Shaping a nanobody against UPF0235 protein H7Z11_02255

The target was the UPF0235 protein H7Z11_02255 from Leptolyngbyaceae, and the starting binder was a nanobody of 121 residues. All structures and binding effects described here were predicted by computation, and none was measured.

Target: MSILSVKVKPNARQQAMLYEDDGSLTVQLKASPVDGKANQELIQLLAEAFDVPKASVRIKTGSASKLKRIEIDR

Starting design: QVQLVESGGRLVQTGGSLRLSCAASGDTSGIVLTGWFRQAPGKEREFVAAINRRSGTTYYADSVAGRFTISRDNAKNTVALQMNSLKPEDTAIYYCAALRLPRGSPLSAYWGQGTQVTVSS

Structure prediction before any mutation:
């Protein structure tokens, strides 16, 4: 099980994962931040990128903010 | 520690093709993703492509989708980027980067030194 610090940039023209030197990720998402759509896209993207089921990816803190702590059960 | 060494960058004409390679050495057992980023003069570093080490699942920026192909050879600890239909806007320094996420450890990112790709019109 691993915890990631993720900064989310919603409403982006394209998806991207930007690797930061401090061990965090900045993630660009196409979805808007409303109605949990950006959170759903984030979970899907991380599940695919880390090759885990979507249920293994959980937003631990920051569900309503751009700065999130994400748990990955691997 | 993981060391990444890129190779293959050079000058090519518009419409040409080029293959970049990234060799990883050191403690590679925890690498989950290896990818390519690029930085053109006066611009921010941007995502190009990534591949999951175990599953082989690939991700591409919209600007390169259909033209670039990322692939891996886990036995040689290498990742390649085949770049077809090159355009002048693909001109940049291309960096290999790997995300390492061993069990019970925080995420770590490792970067190569970069390889220059120049696409002439």
């Amino acid at each position: 099980m691993s915890i990631l610090s993720v900064k989310v940039k919603p409403n982006a023209r394209q998806q991207a994962m930007l690797y930061e030197d401090d061990g965090s990720l900045t993630v660009q998402l196409k979805a808007s931040p409303v109605d949990g759509k950006a959170n759903q896209e984030l979970i899907q993207l991380l599940a695919e990128a880390f090759d885990v089921p979507k249920a293994s990816v959980r937003i631990k803190t920051g569900s309503a903010s751009k700065l999130k702590r994400i748990e990955i059960d691997r | 520690q993981v060391q990444l060494v890129e190779s293959g960058g050079r000058l090519v004409q518009t419409g040409g093709s080029l293959r970049l390679s990234c060799a990883a050495s050191g403690d590679t057992s925890g690498i989950v993703l290896t990818g390519w980023f690029r930085q053109a003069p006066g611009k921010e570093r941007e995502f190009v492509a990534a591949i999951n080490r175990r599953s082989g699942t690939t991700y591409y920026a919209d600007s390169v989708a259909g033209r670039f192909t990322i692939s891996r050879d886990n036995a040689k600890n290498t990742v390649a980027l085949q770049m077809n239909s090159l355009k002048p806007e693909d001109t940049a320094i291309y960096y290999c980067a790997a995300l390492r996420l061993p069990r019970g450890s925080p995420l770590s990112a490792y970067w190569g030194q970069g390889t220059q790709v120049t696409v002439s019109s």

Residues are numbered sequentially along each chain, without an antibody numbering scheme. The binder's CDR1 and CDR2 loops sat against the target's helical residues L45, E48, A49 and F50, with binder R54 forming a salt bridge to target D51. CDR3 lay over the target's strand residues S2, L4, Y19 and L25 and reached its terminal R74. Framework residues F37, F47, D62 and W111 also met the target. Each variant carried substitutions in the binder and was compared with the baseline, the best design up to that point.

Variant 1. Y59F in CDR2 was paired with G104D in CDR3. Y59 had rested on target L45, E48 and A49, hydrogen bonding to the backbone of the last two, while G104 grazed target M1 and S2. The binder was expected to bind far more tightly, and this became the baseline. F59 kept the packing without the hydrogen bonds, D104 only brushed M1, and binder A109 gained contact with target Y19. A plain ring may suit this helical patch, although neither substitution was tested alone.

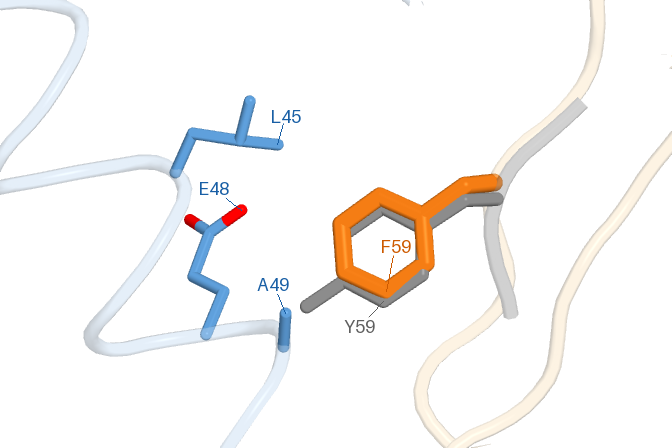
Y59F beside target L45, E48 and A49, with the old side chain gray, the new one orange and target residues blue. These views use one predicted model apiece and draw its polar contacts as dashes; the text goes by what most predictions agree on, which may be fewer bonds.

Variant 2. V32F in CDR1 came with T57H in CDR2. V32 had leaned on target F50, and T57 had just reached target E48. The pair was predicted to destabilize the complex and was dropped. F32 covered target A49 and F50, and H57 lay against E48, but binder L107 lost F50. The larger ring may have competed with CDR3 for that residue.

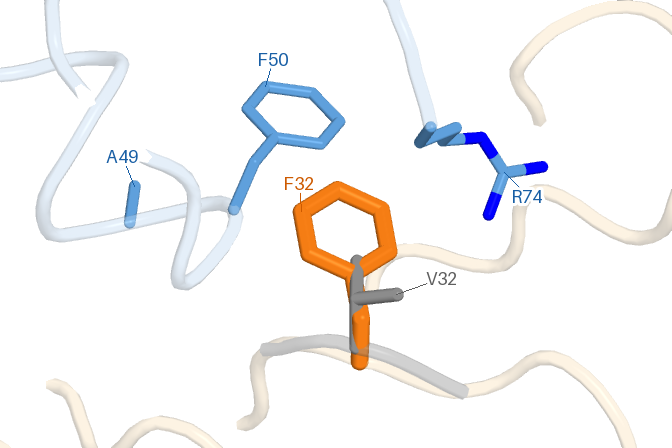
V32F with target A49, F50 and R74.

Variant 3. The binder was altered by N52F in CDR2 and L99M in CDR3. N52 had hydrogen bonded to the backbone of target A49, and L99 had sat on target Y19 and L25. Its modelled grip loosened greatly. F52 spread over target L45, E48 and A49, but M99 retained only L25, and binder L33, F37 and S55 each lost a contact. Giving up Y19 was one plausible cost.

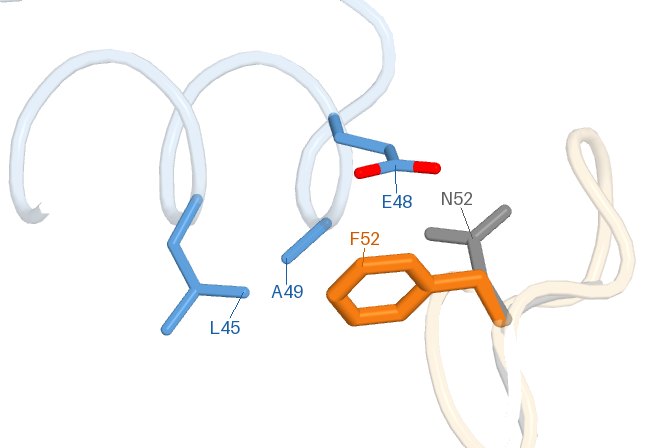
N52F with target L45, E48 and A49, the old binder laid onto the new pose.

Variant 4. L99F and L101V changed two CDR3 leucines. L99 had contacted target Y19 and L25, while L101 covered target S2, L4 and F50 and made a backbone hydrogen bond to R74. These rendered the binder much less potent in the prediction. No reliable pose emerged, so any explanation is tentative, but a bulkier ring and a shorter branch may have fitted the leucine sites poorly.

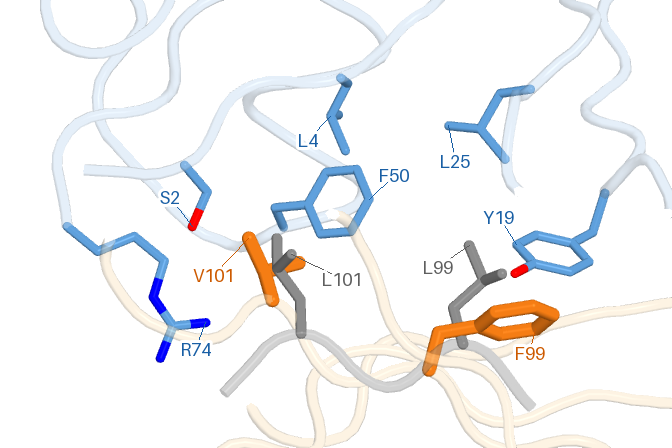
L101V and L99F with target S2, L4, Y19, L25, F50 and R74.

Variant 5. N52S shortened the residue bonded to the target's A49 backbone, and A109P replaced a CDR3 residue resting on target Y19. Against the baseline, the computed result was far worse. The binder could not be placed with confidence. Proline restricts the backbone and might have distorted CDR3, but its effect could not be separated from the serine's.

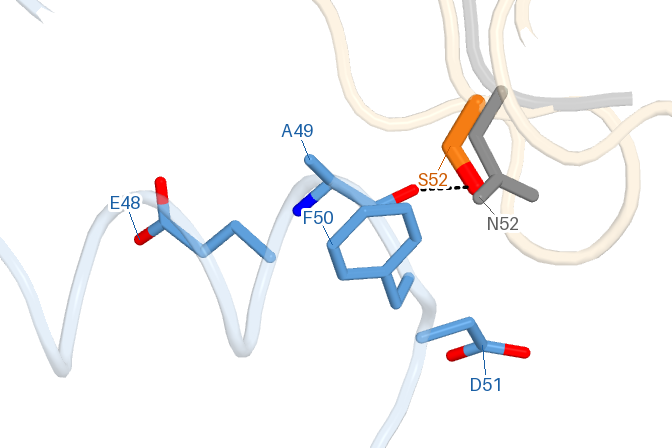
N52S with target E48, A49, F50 and D51.

Variant 6. L33I in CDR1 accompanied F59V. L33 had touched target M17, Y19 and A49, and F59 had covered target L45, E48 and A49. With these, the binder was expected to bind far less tightly. Its position was uncertain, though valine would probably span less of the helix than a ring did.

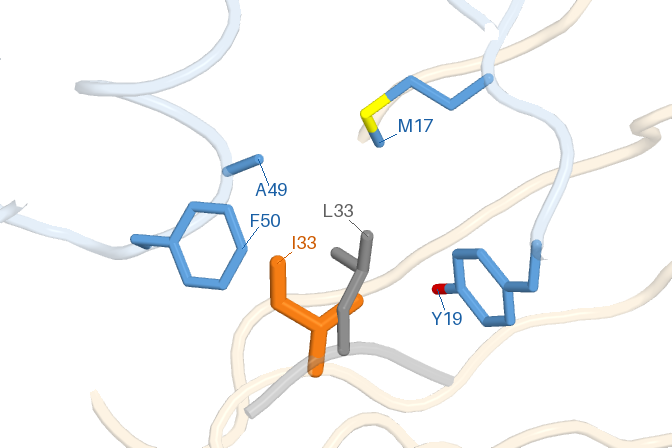
L33I with target M17, Y19, A49 and F50.

Variant 7. N52L removed the side chain bonded to target A49, and D104G restored glycine where aspartate had skimmed target M1. The predicted effect was a less stable complex. L52 met target E48 and A49, and G104 made no lasting contact. Binder F47, R54 and S55 gained interactions while L33 and F37 lost some, a mixed exchange that did not clearly explain the decline.

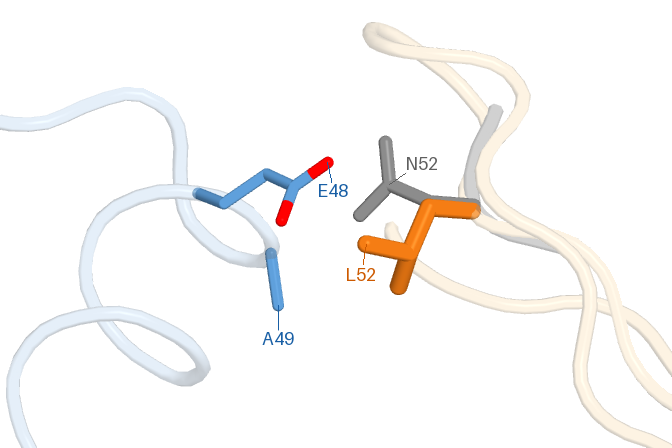
N52L with target E48 and A49, the old binder laid onto the new pose.

Variant 8. L101E and L107D put acids into CDR3. L101 had lain against target S2, L4 and F50, and L107 against target L4, L25 and F50. The binder's computed hold weakened sharply. No dependable pose was found. Burying carboxylates against this largely nonpolar surface would probably cost water contacts with little in return.

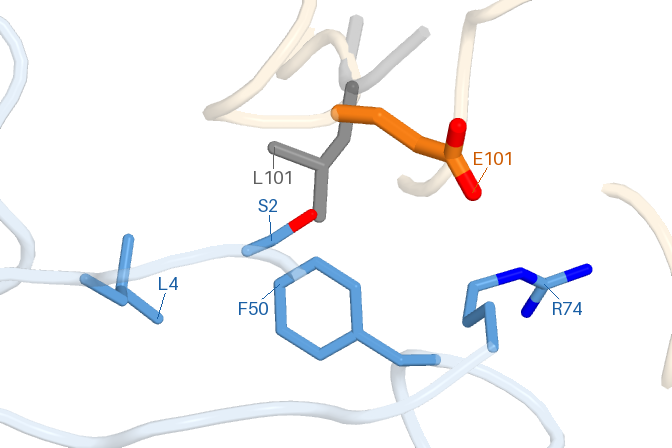
L101E with target S2, L4, F50 and R74.

Variant 9. T57S trimmed a residue at the fringe of target E48, and L99Y enlarged the leucine on target Y19 and L25. They made the binder a far less potent one in the model. S57 stayed peripheral. Y99 added target F50 and hydrogen bonds to the E20 and S24 backbone, yet binder A109 lost Y19. The extra contacts may have come at the price of the loop's overall fit.

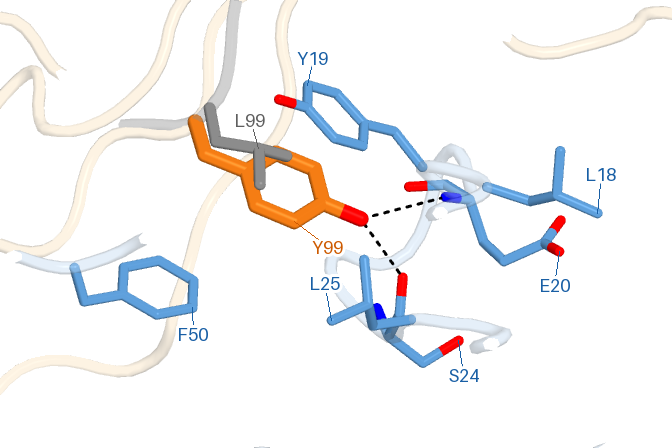
L99Y with target L18, Y19, E20, S24, L25 and F50.

Variant 10. N52S was combined with L107I. N52 had bonded to target A49, and L107 had bridged target L4, L25 and F50. The prediction fell far below the baseline. S52 only grazed target E48, A49 and D51, and I107 kept L4 alone. Both sites had thinned out, and isoleucine's branch near the backbone may have limited its reach.

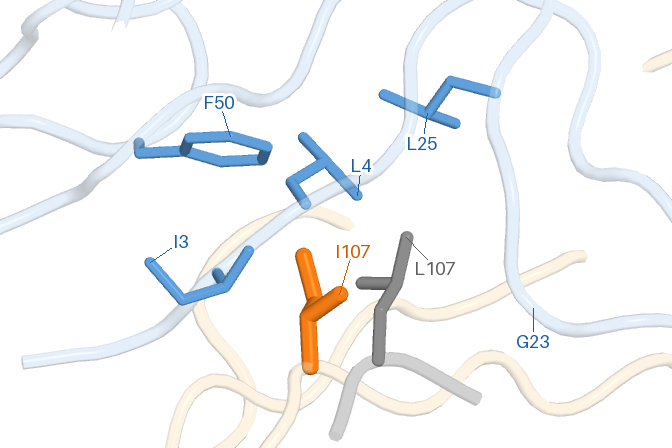
L107I with target I3, L4, G23, L25 and F50.

Variant 11. S55D in CDR2 came with R103L in CDR3. S55 had rested against target D51, and R103 had lightly touched target R74. Much weaker binding was expected. The model gave no trustworthy pose, but an aspartate near the target's acidic D51 and E48 could have been repelled.

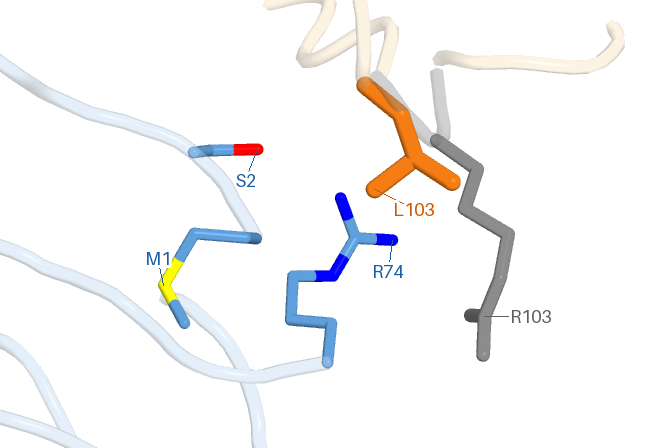
R103L with target M1, S2 and R74, the variant laid onto the earlier design's pose.

Variant 12. L33A cut back the leucine on target M17, Y19 and A49, and F59Y returned a hydroxyl to the ring on target L45, E48 and A49. The complex was predicted to be strongly destabilized, and no convincing pose remained. Since Y59 had allowed one in the starting design, the loss of bulk at binder position 33 was the likelier cause.

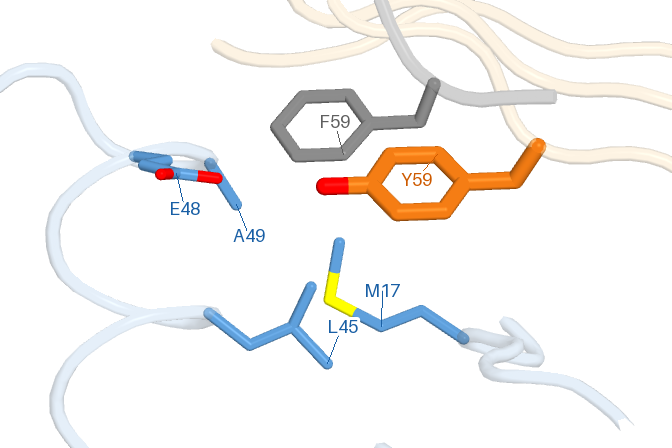
F59Y with target M17, L45, E48 and A49.

Variant 13. F59W enlarged the ring on target L45, E48 and A49, while L99A shrank the leucine on target Y19 and L25. The modelled grip became far looser. W59 additionally reached target M17, and binder N52, P102 and D104 gained hydrogen bonds. However, A99 lost L25, and binder D62 lost its salt bridge to target K30. The new bonds apparently did not make up for those losses.

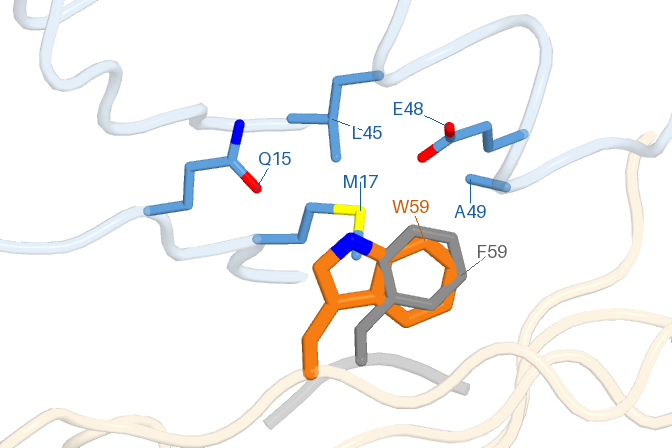
F59W with target Q15, M17, L45, E48 and A49.

Variant 14. G35H added a side chain in CDR1 where glycine had grazed target Y19, and L99Y again replaced the leucine on Y19 and L25. Predicted potency dropped steeply, with no settled pose. Y99 had permitted a pose in variant 9, so histidine may have added crowding around Y19.

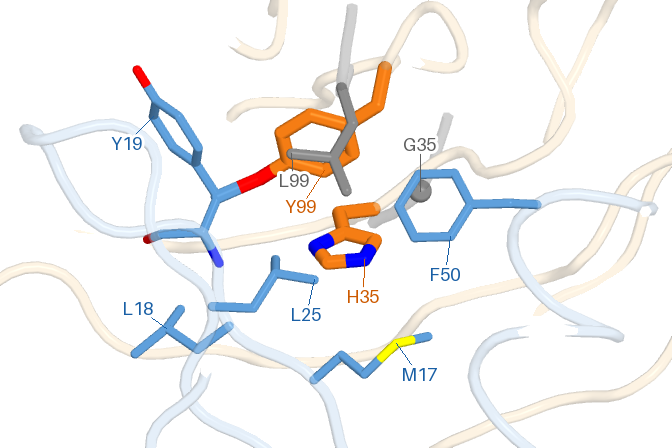
L99Y and G35H with target M17, L18, Y19, L25 and F50.

Variant 15. T57H was paired with R103Q. The old residues had made only faint contact, T57 with target E48 and R103 with target R74. The computed result was better, and both entered the baseline. H57 settled against E48, and Q103 hydrogen bonded to the R74 backbone. Removing a positive charge near R74 may have helped, and variant 2 suggested that the value of H57 depended on its companions.

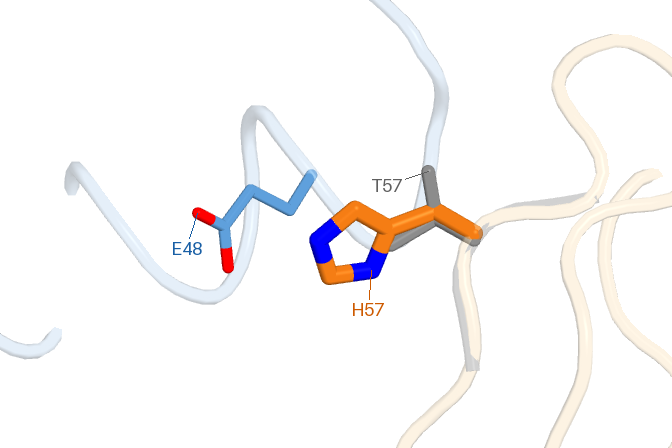
T57H with target E48.

Variant 16. V32F and N52F replaced the valine on target F50 and the asparagine bonded to target A49. The binder was expected to bind more tightly, and both were carried forward. The pose shifted, with F32 on F50 and F52 across target M17, L45, E48 and A49. Binder S55 gained a hydrogen bond to E48, while L33 and F37 shed contacts. Each phenylalanine had appeared in a losing pair, so their fit probably depended on each other or on the updated baseline.

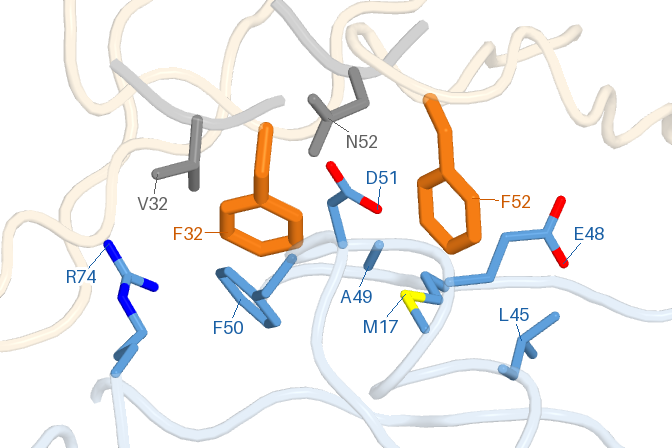
N52F and V32F with target M17, L45, E48, A49, F50, D51 and R74.

Variant 17. L107Y alone changed the leucine that now sat on target L4, Y19 and L25. It was predicted to destabilize the complex severely and was discarded. Y107 hydrogen bonded to the target's G23 and L25 backbone but left Y19, and binder F52 and S55 lost their contacts with target E48. The larger side chain seemed to disturb the fit well beyond its own site.

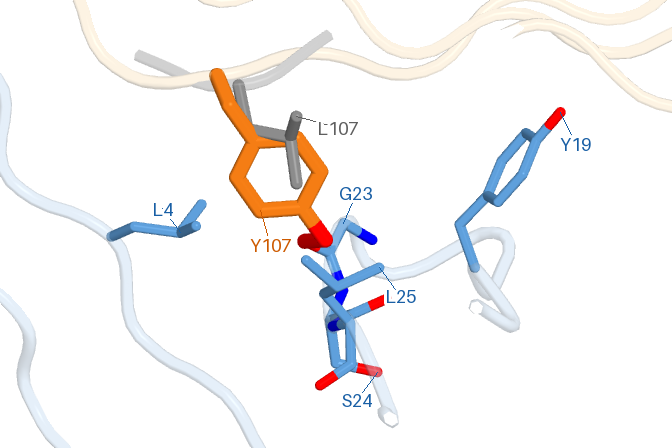
L107Y with target L4, Y19, G23, S24 and L25.

Variant 18. L33H alone replaced a leucine whose only remaining partner was target M17. The binder's predicted grip tightened, and this became the baseline. H33 still rested on M17, and binder D62 gained packing against target R13. Histidine may have offered enough bulk with more polarity, though these small contact changes did not fully explain the gain.

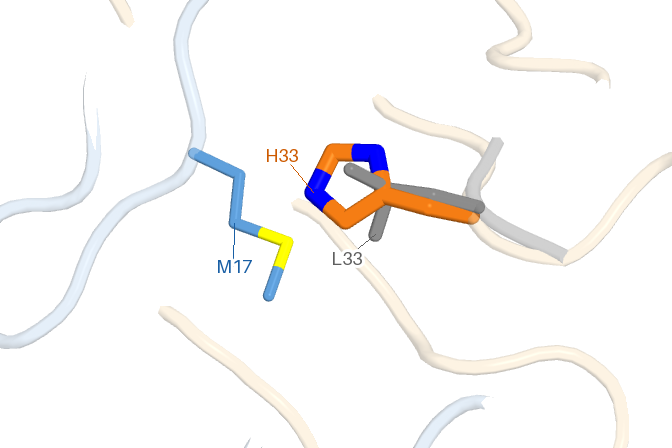
L33H with target M17.

The best design overall was variant 18, carrying V32F, L33H, N52F, T57H, Y59F, R103Q and G104D. It had a confidently modelled interface and was predicted to bind far better than the starting design.

Final design: QVQLVESGGRLVQTGGSLRLSCAASGDTSGIFHTGWFRQAPGKEREFVAAIFRRSGHTFYADSVAGRFTISRDNAKNTVALQMNSLKPEDTAIYYCAALRLPQDSPLSAYWGQGTQVTVSS

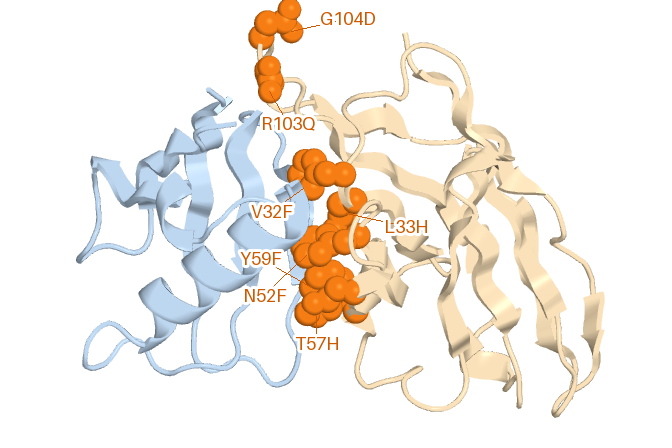
The whole final complex, with the target pale blue, the binder pale orange and the side chains that differ from the start as orange spheres.

For this target, the predictions favored aromatic packing on the helical patch, with binder F32 on target F50, F52 across M17, L45, E48 and A49, and F59 on L45 and Q15. Binder H33 suited target M17. Over the target's L4, Y19, L25 and F50, they favored CDR3 leucines at 99, 101 and 107. Every variant replacing one fared far worse, although only L107Y was tested alone.

Polar partners completed the favored interface: binder S55 and H57 for target E48, R54 for D51, D62 for R13 and Q14, and Q103 for the R74 backbone. The predictions argued against acids on the nonpolar patch or beside D51, very small side chains at binder positions 33 and 59, and tyrosine in place of leucine 99 or 107, even when it added hydrogen bonds.